The target was a coil containing protein from Burkholderiaceae.

Target sequence: MNHRQLEKDIEHLEHVITRISGEDRIPLAYWRSRVDSVLTAELVPSQAQRVKRLNEALQALEARTKRIE

Starting nanobody, numbered sequentially along the chain: QVQLVESGGGLVQAGGSLRLSCAASGFVSGGQINAWFRRAPGKEREFVAAIDLDYDFTYYTDSVKGRFTISRDHAKNTVSLQMNSLRPEDTAVYYCARFVFTYSGGYFNRHDYWGQGTRVTVSA

Computed backbone of the complex, before any changes:
């Protein structure tokens, strides 16, 4: 159950990360909190690699948003 | 199509409580974030809280943490915002929103739905 829910969450985030921006109505802090919750989960190695890539993509988005300020 | 209707707004004294409800009509499948936003006089609409029950996740803006609780009643297809320890600075029109994320035919799509808002006034 936890592994299945976690896999669905990671898959969802992988899709969402391509469609959000710092100008979104949903704040980047929400997405940061979502990714952080997955980073602290018990991940199998393939999930860990995917979550690392998600975190890097979010970091890039955060950096881009901060520069626009 | 999703239609959202807010209710439960009103006038309350500081320190008091209100419970806002958001009723959704229409069926929505896919990833969903149910959220509350607010617009205070002279300000832009700001994020308050969100819930994604599929992923067991809630999120609150710092100014409302510990005072507001967002919840979903799946049987009634409603999202509620319990607001405790209200302050004058919580005075605003509160909007229910739903963000729907679908993946179909290799394409990822996002649809945003908004209610008309419900007014909350917190007197000193």
């Amino acid at each position: 159950m936890n592994h299945r829910q976690l896999e669905k969450d990671i898959e969802h985030l992988e899709h969402v990360i391509t469609r959000i921006s710092g100008e979104d109505r949903i704040p980047l802090a929400y997405w940061r909190s979502r990714v952080d919750s997955v980073l602290t989960a018990e991940l199998v190695p393939s999930q860990a690699q995917r979550v690392k890539r998600l975190n890097e993509a979010l970091q890039a988005l955060e950096a881009r948003t901060k520069r626009i300020e | 199509q999703v239609q959202l209707v807010e209710s439960g707004g009103g006038l309350v004294q500081a320190g008091g409580s209100l419970r806002l409800s958001c009723a959704a009509s229409g069926f929505v499948s896919g990833g969903q974030i149910n959220a509350w936003f607010r617009r205070a006089p002279g300000k832009e609409r700001e994020f308050v809280a969100a819930i994604d029950l599929d992923y067991d996740f809630t999120y609150y803006t710092d100014s409302v943490k510990g005072r507001f609780t967002i919840s979903r009643d799946h049987a009634k297809n409603t999202v509620s915002l319990q607001m405790n320890s209200l302050r004058p600075e919580d005075t605003a029109v509160y909007y229910c929103a739903r963000f729907v994320f679908t993946y179909s035919g290799g394409y990822f799509n996002r649809h945003d739905y908004w209610g008309q808002g419900t007014r909350v006034t917190v007197s000193a």

All structures and changes in binding described here were predicted, and none was measured.

The first trial was F108→D in the binder's CDR3, which would probably compromise binding relative to the template (the best design so far, here the starting one). F108 had rested against target H15, V16 and R19, with a backbone hydrogen bond to R19. The variant could not be placed reliably on the target, but a short, charged side chain was plausibly a poor cover for a patch that included the nonpolar V16.

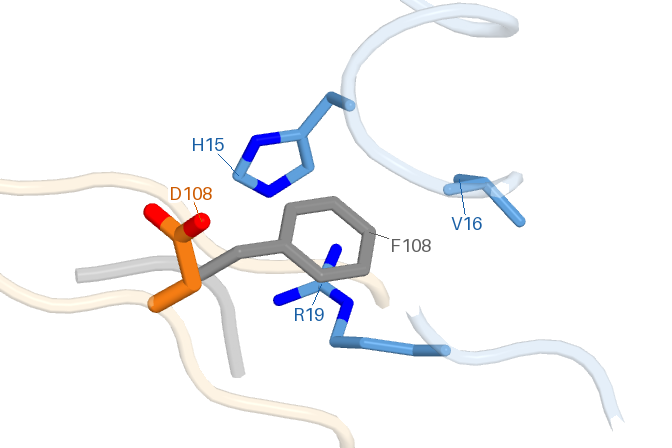
Binder F108→D beside target H15, V16 and R19, with the old side chain gray, the new one orange and target residues blue. Throughout, dashed lines are the polar contacts of just the one model drawn; the text counts only contacts that most of the models share.

For Y103→S, also in CDR3, the prediction was a setback. The tyrosine had leaned on target H15, whereas serine made no lasting contact, presumably because it was too short to reach the histidine ring.

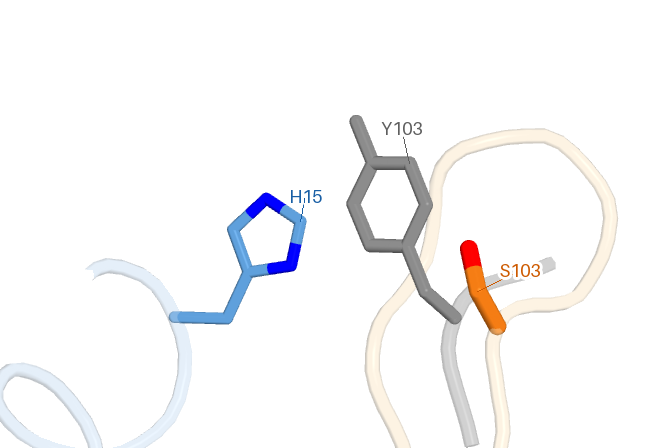
Binder Y103→S with target H15.

F57→T in CDR2 was predicted to weaken binding. The phenylalanine had lain along a target helix, touching Y30, S33 and R34. No dependable bound arrangement emerged with threonine, whose small, branched side chain probably could not replace a broad ring.

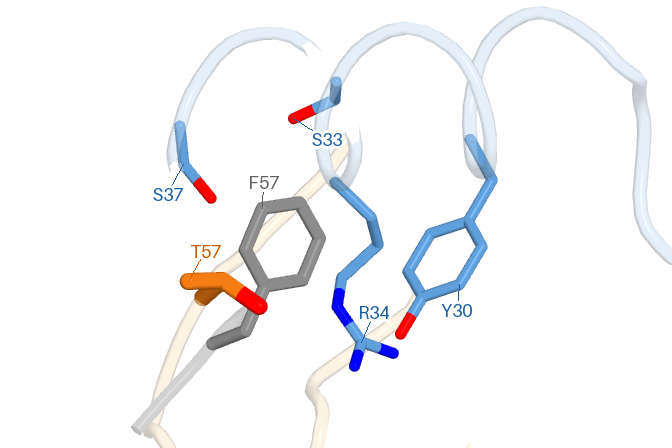
Binder F57→T near target Y30, S33, R34 and S37.

A50→T, also in CDR2, gave a worse binder in the prediction. The alanine's methyl group had sat against target Y30. The variant's placement was uncertain, so crowding of that ring by the larger threonine was only an inference.

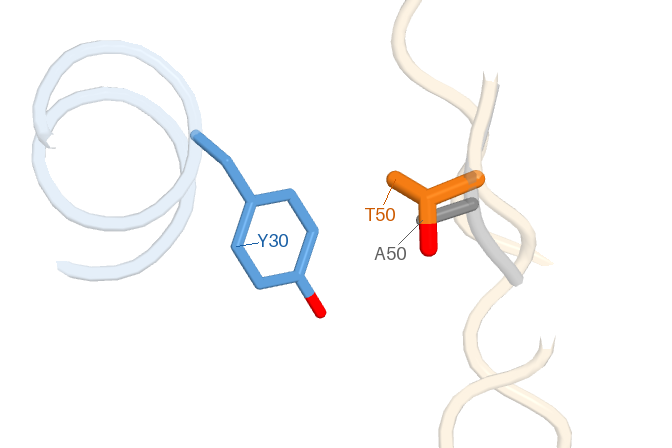
Binder A50→T next to target Y30.

With F108→L, the binder was likely on par with the template, which kept F108. Leucine preserved the packing against target H15, V16 and R19 and the backbone hydrogen bond to R19. This suggested that the site needed hydrophobic bulk, aromatic or otherwise.

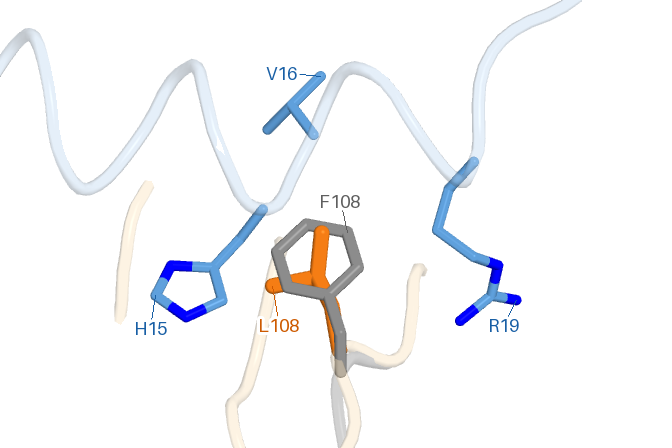
Binder F108→L with target H15, V16 and R19.

If F108→P were made instead, binding would probably suffer. The modelled complex was too uncertain to show what became of the contacts with target H15, V16 and R19. Proline has less reach than phenylalanine or leucine, restricts the backbone and lacks an amide hydrogen, any of which could have mattered.

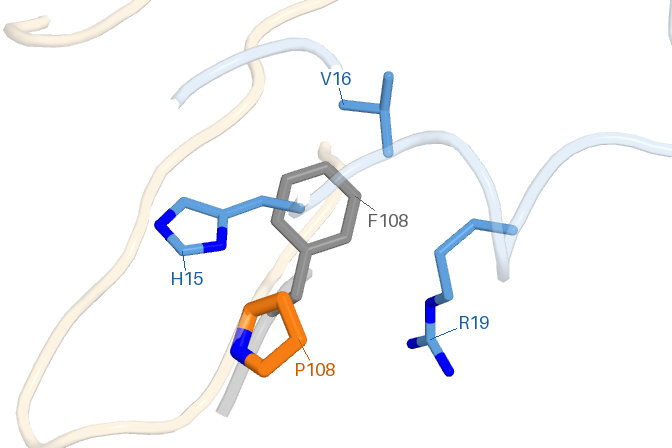
Binder F108→P alongside target H15, V16 and R19.

Y55→H in CDR2 came out as a neutral change in predicted binding and was not kept. Tyrosine had touched target K8, D9 and H12, while histidine touched only D9. The tyrosine's wider contact apparently contributed little.

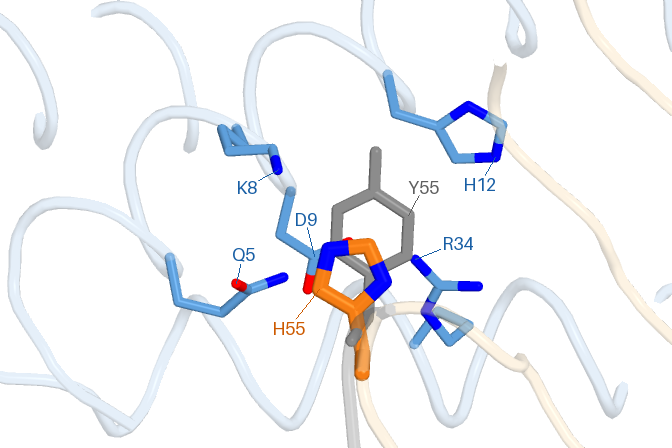
Binder Y55→H among target Q5, K8, D9, H12 and R34.

A50→E weakened predicted binding greatly. Where alanine had fitted against target Y30, glutamate yielded no trustworthy model of the complex. As with threonine, size was a likely problem, perhaps compounded by the cost of burying a charge.

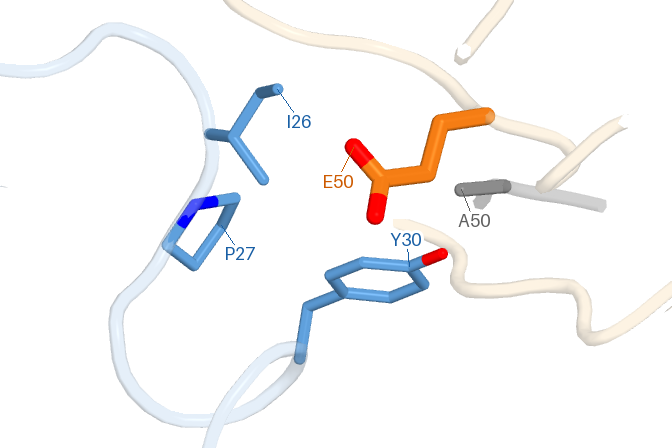
Binder A50→E near target I26, P27 and Y30.

D54→S in CDR2 left the binder likely level with the template, so D54 stayed. The aspartate had made a backbone hydrogen bond with target Q5, and serine had no persistent contact. That bond seemed dispensable in this setting.

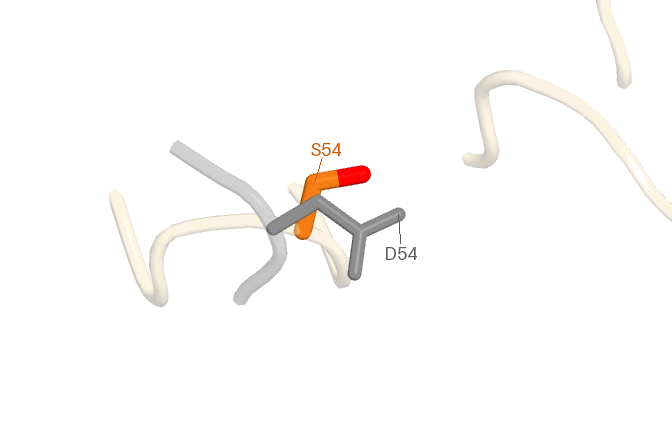
Binder D54→S, with no target residue close enough to be drawn.

Making F57→L would probably impair binding. The ring that had spanned target Y30, S33 and R34 was gone, and the variant had no well-defined position on the target. Leucine had sufficed at binder position 108, but here hydrophobicity alone appeared insufficient, pointing to a need for a flat aromatic face.

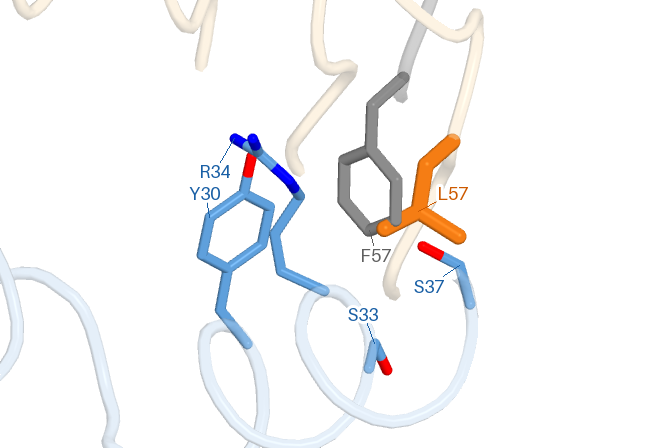
Binder F57→L with target Y30, S33, R34 and S37.

The computed verdict on A50→W was a large setback. Alanine's close fit against target Y30 gave way to a complex that could not be modelled with confidence. Polar, charged and aromatic replacements had all fared poorly, and their shared feature, extra bulk, was the simplest explanation.

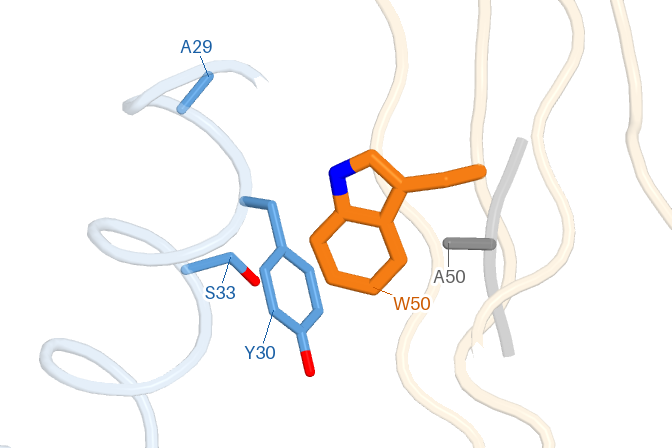
Binder A50→W beside target A29, Y30 and S33.

D112→E in CDR3 strengthened predicted binding, and this variant became the template. Aspartate had made no stable contact, whereas glutamate formed a salt bridge with target R25, probably because its extra methylene brought the same charge within reach. Elsewhere, binder I33 gained packing against target I26, and binder R110 gained a hydrogen bond to the backbone of target R19.

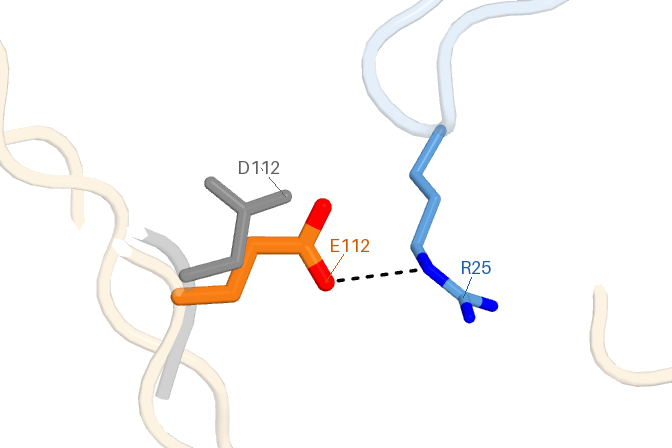
Binder D112→E with target R25.

Y103→S, repeated on the template carrying E112, again gave a worse predicted binder. Serine only grazed target H15, against which tyrosine had packed. The new salt bridge evidently had not made that ring contact redundant.

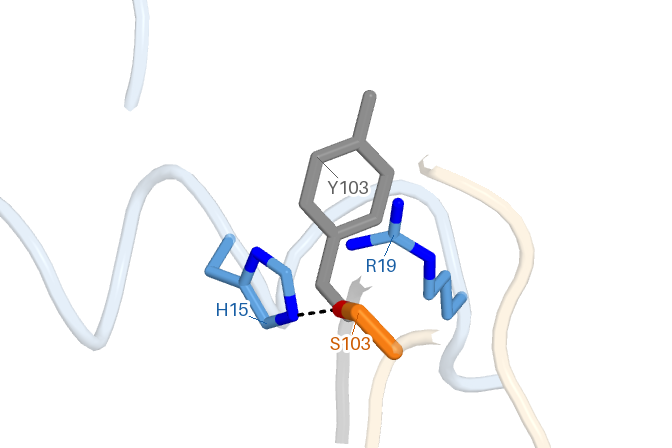
Binder Y103→S near target H15 and R19, with the old binder laid onto the new pose.

With F57→I, the binder was likely far poorer than the template. Isoleucine held on to target R34 but lost Y30 and S33. Its neighbours' contacts shifted too: binder Y59 exchanged target S33 for P27, binder D52 met target Y30, and binder Y55 hydrogen-bonded to target Q5. These gains apparently could not offset the missing ring, consistent with the threonine and leucine results.

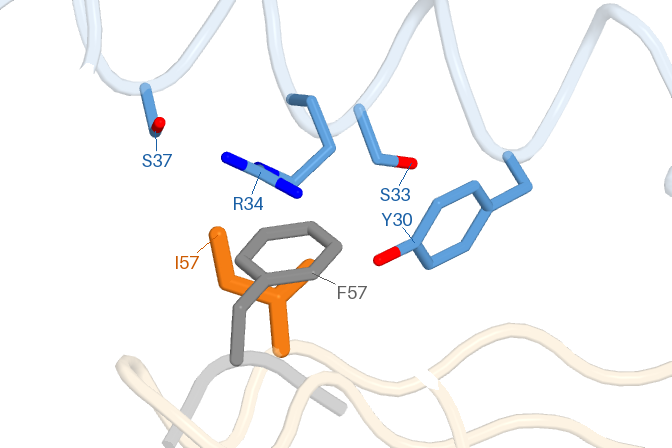
Binder F57→I alongside target Y30, S33, R34 and S37.

If F99→W were made in CDR3, binding would probably be compromised. Both rings lay against target R25 and I26, so the local contacts did not explain the result. Binder R110 did lose its hydrogen bond to the backbone of target R19, hinting that the larger ring disturbed the loop.

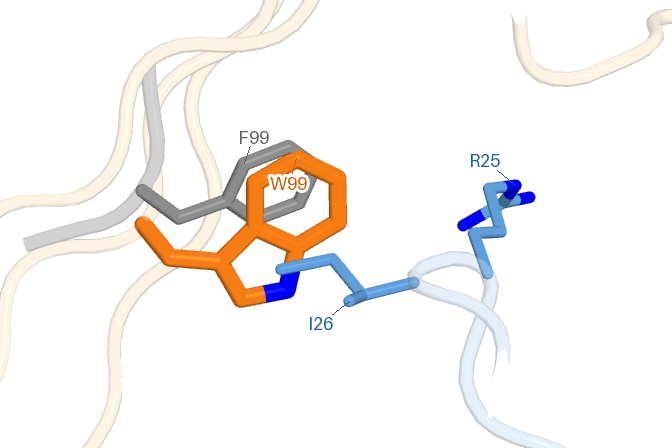
Binder F99→W with target R25 and I26.

G31→R in CDR1 amounted to a large predicted improvement and joined E112 in the template. Glycine had offered no consistent contact, while arginine formed a salt bridge with target D9 and lay against H12. Hydrogen bonds also appeared from binder D54 to target Q5 and from binder Y55 to target D9. Together these seemed to outweigh the like charges now close together, binder R31 near target R34 and binder D54 near target D9.

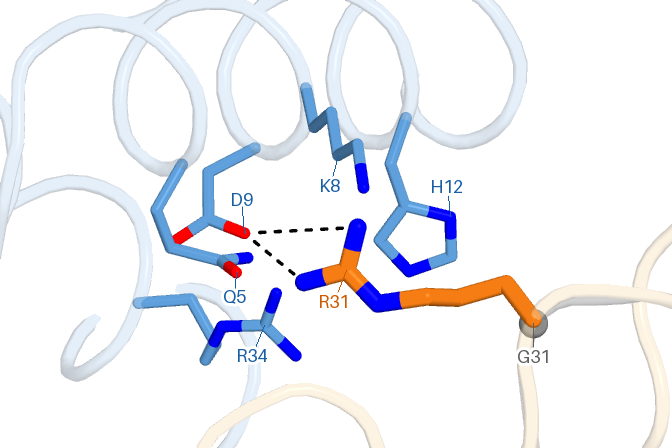
Binder G31→R among target Q5, K8, D9, H12 and R34.

With Y55→S, the binder was likely better than that template, and the change was kept. Tyrosine had touched target M1, Q5 and D9 and hydrogen-bonded to D9, whereas serine touched only Q5. Binder R31, however, gained a hydrogen bond to the backbone of target K8. The earlier histidine result had suggested that the tyrosine was expendable, and a smaller neighbour may have let the arginine settle better. Serine was not tried here without R31, so that link remained an inference.

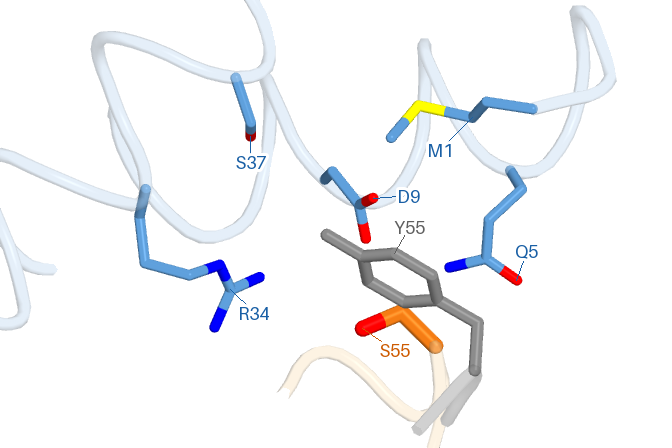
Binder Y55→S near target M1, Q5, D9, R34 and S37.

The top-ranked variant carried G31→R, Y55→S and D112→E. It was predicted to bind far better than the starting nanobody, with a confidently modelled interface.

Final sequence: QVQLVESGGGLVQAGGSLRLSCAASGFVSGRQINAWFRRAPGKEREFVAAIDLDSDFTYYTDSVKGRFTISRDHAKNTVSLQMNSLRPEDTAVYYCARFVFTYSGGYFNRHEYWGQGTRVTVSA

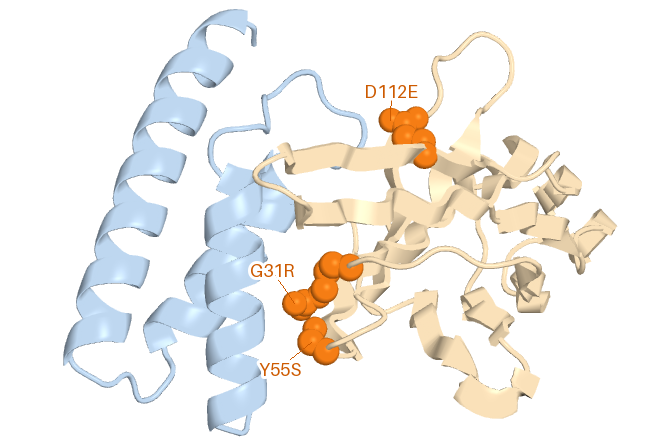
The whole final complex, with the target pale blue, the binder pale orange and the side chains from G31→R, Y55→S and D112→E as orange spheres.

Overall, the predictions favored a binder that combined close nonpolar packing with charged side chains long enough to reach their partners. The packing called for an aromatic ring at binder position 57 against target Y30, S33 and R34, a small alanine at 50 against target Y30, and tyrosine at 103 against target H15. Phenylalanine suited binder position 99, and either phenylalanine or leucine suited 108. Binder I33, F37, F47, Y59, F101 and W114 also lined the interface but were never varied.

For charge pairing, the predictions favored arginine at binder position 31 for target D9 and glutamate at 112 for target R25, alongside untested salt bridges from binder D52 to target R34 and binder R110 to target D24. With R31 present, serine was preferred to tyrosine at binder position 55, while position 54 had tolerated serine in the starting design. The binder changes to avoid were added bulk at 50, loss of the ring at 57 or 103, tryptophan at 99, and aspartate or proline at 108.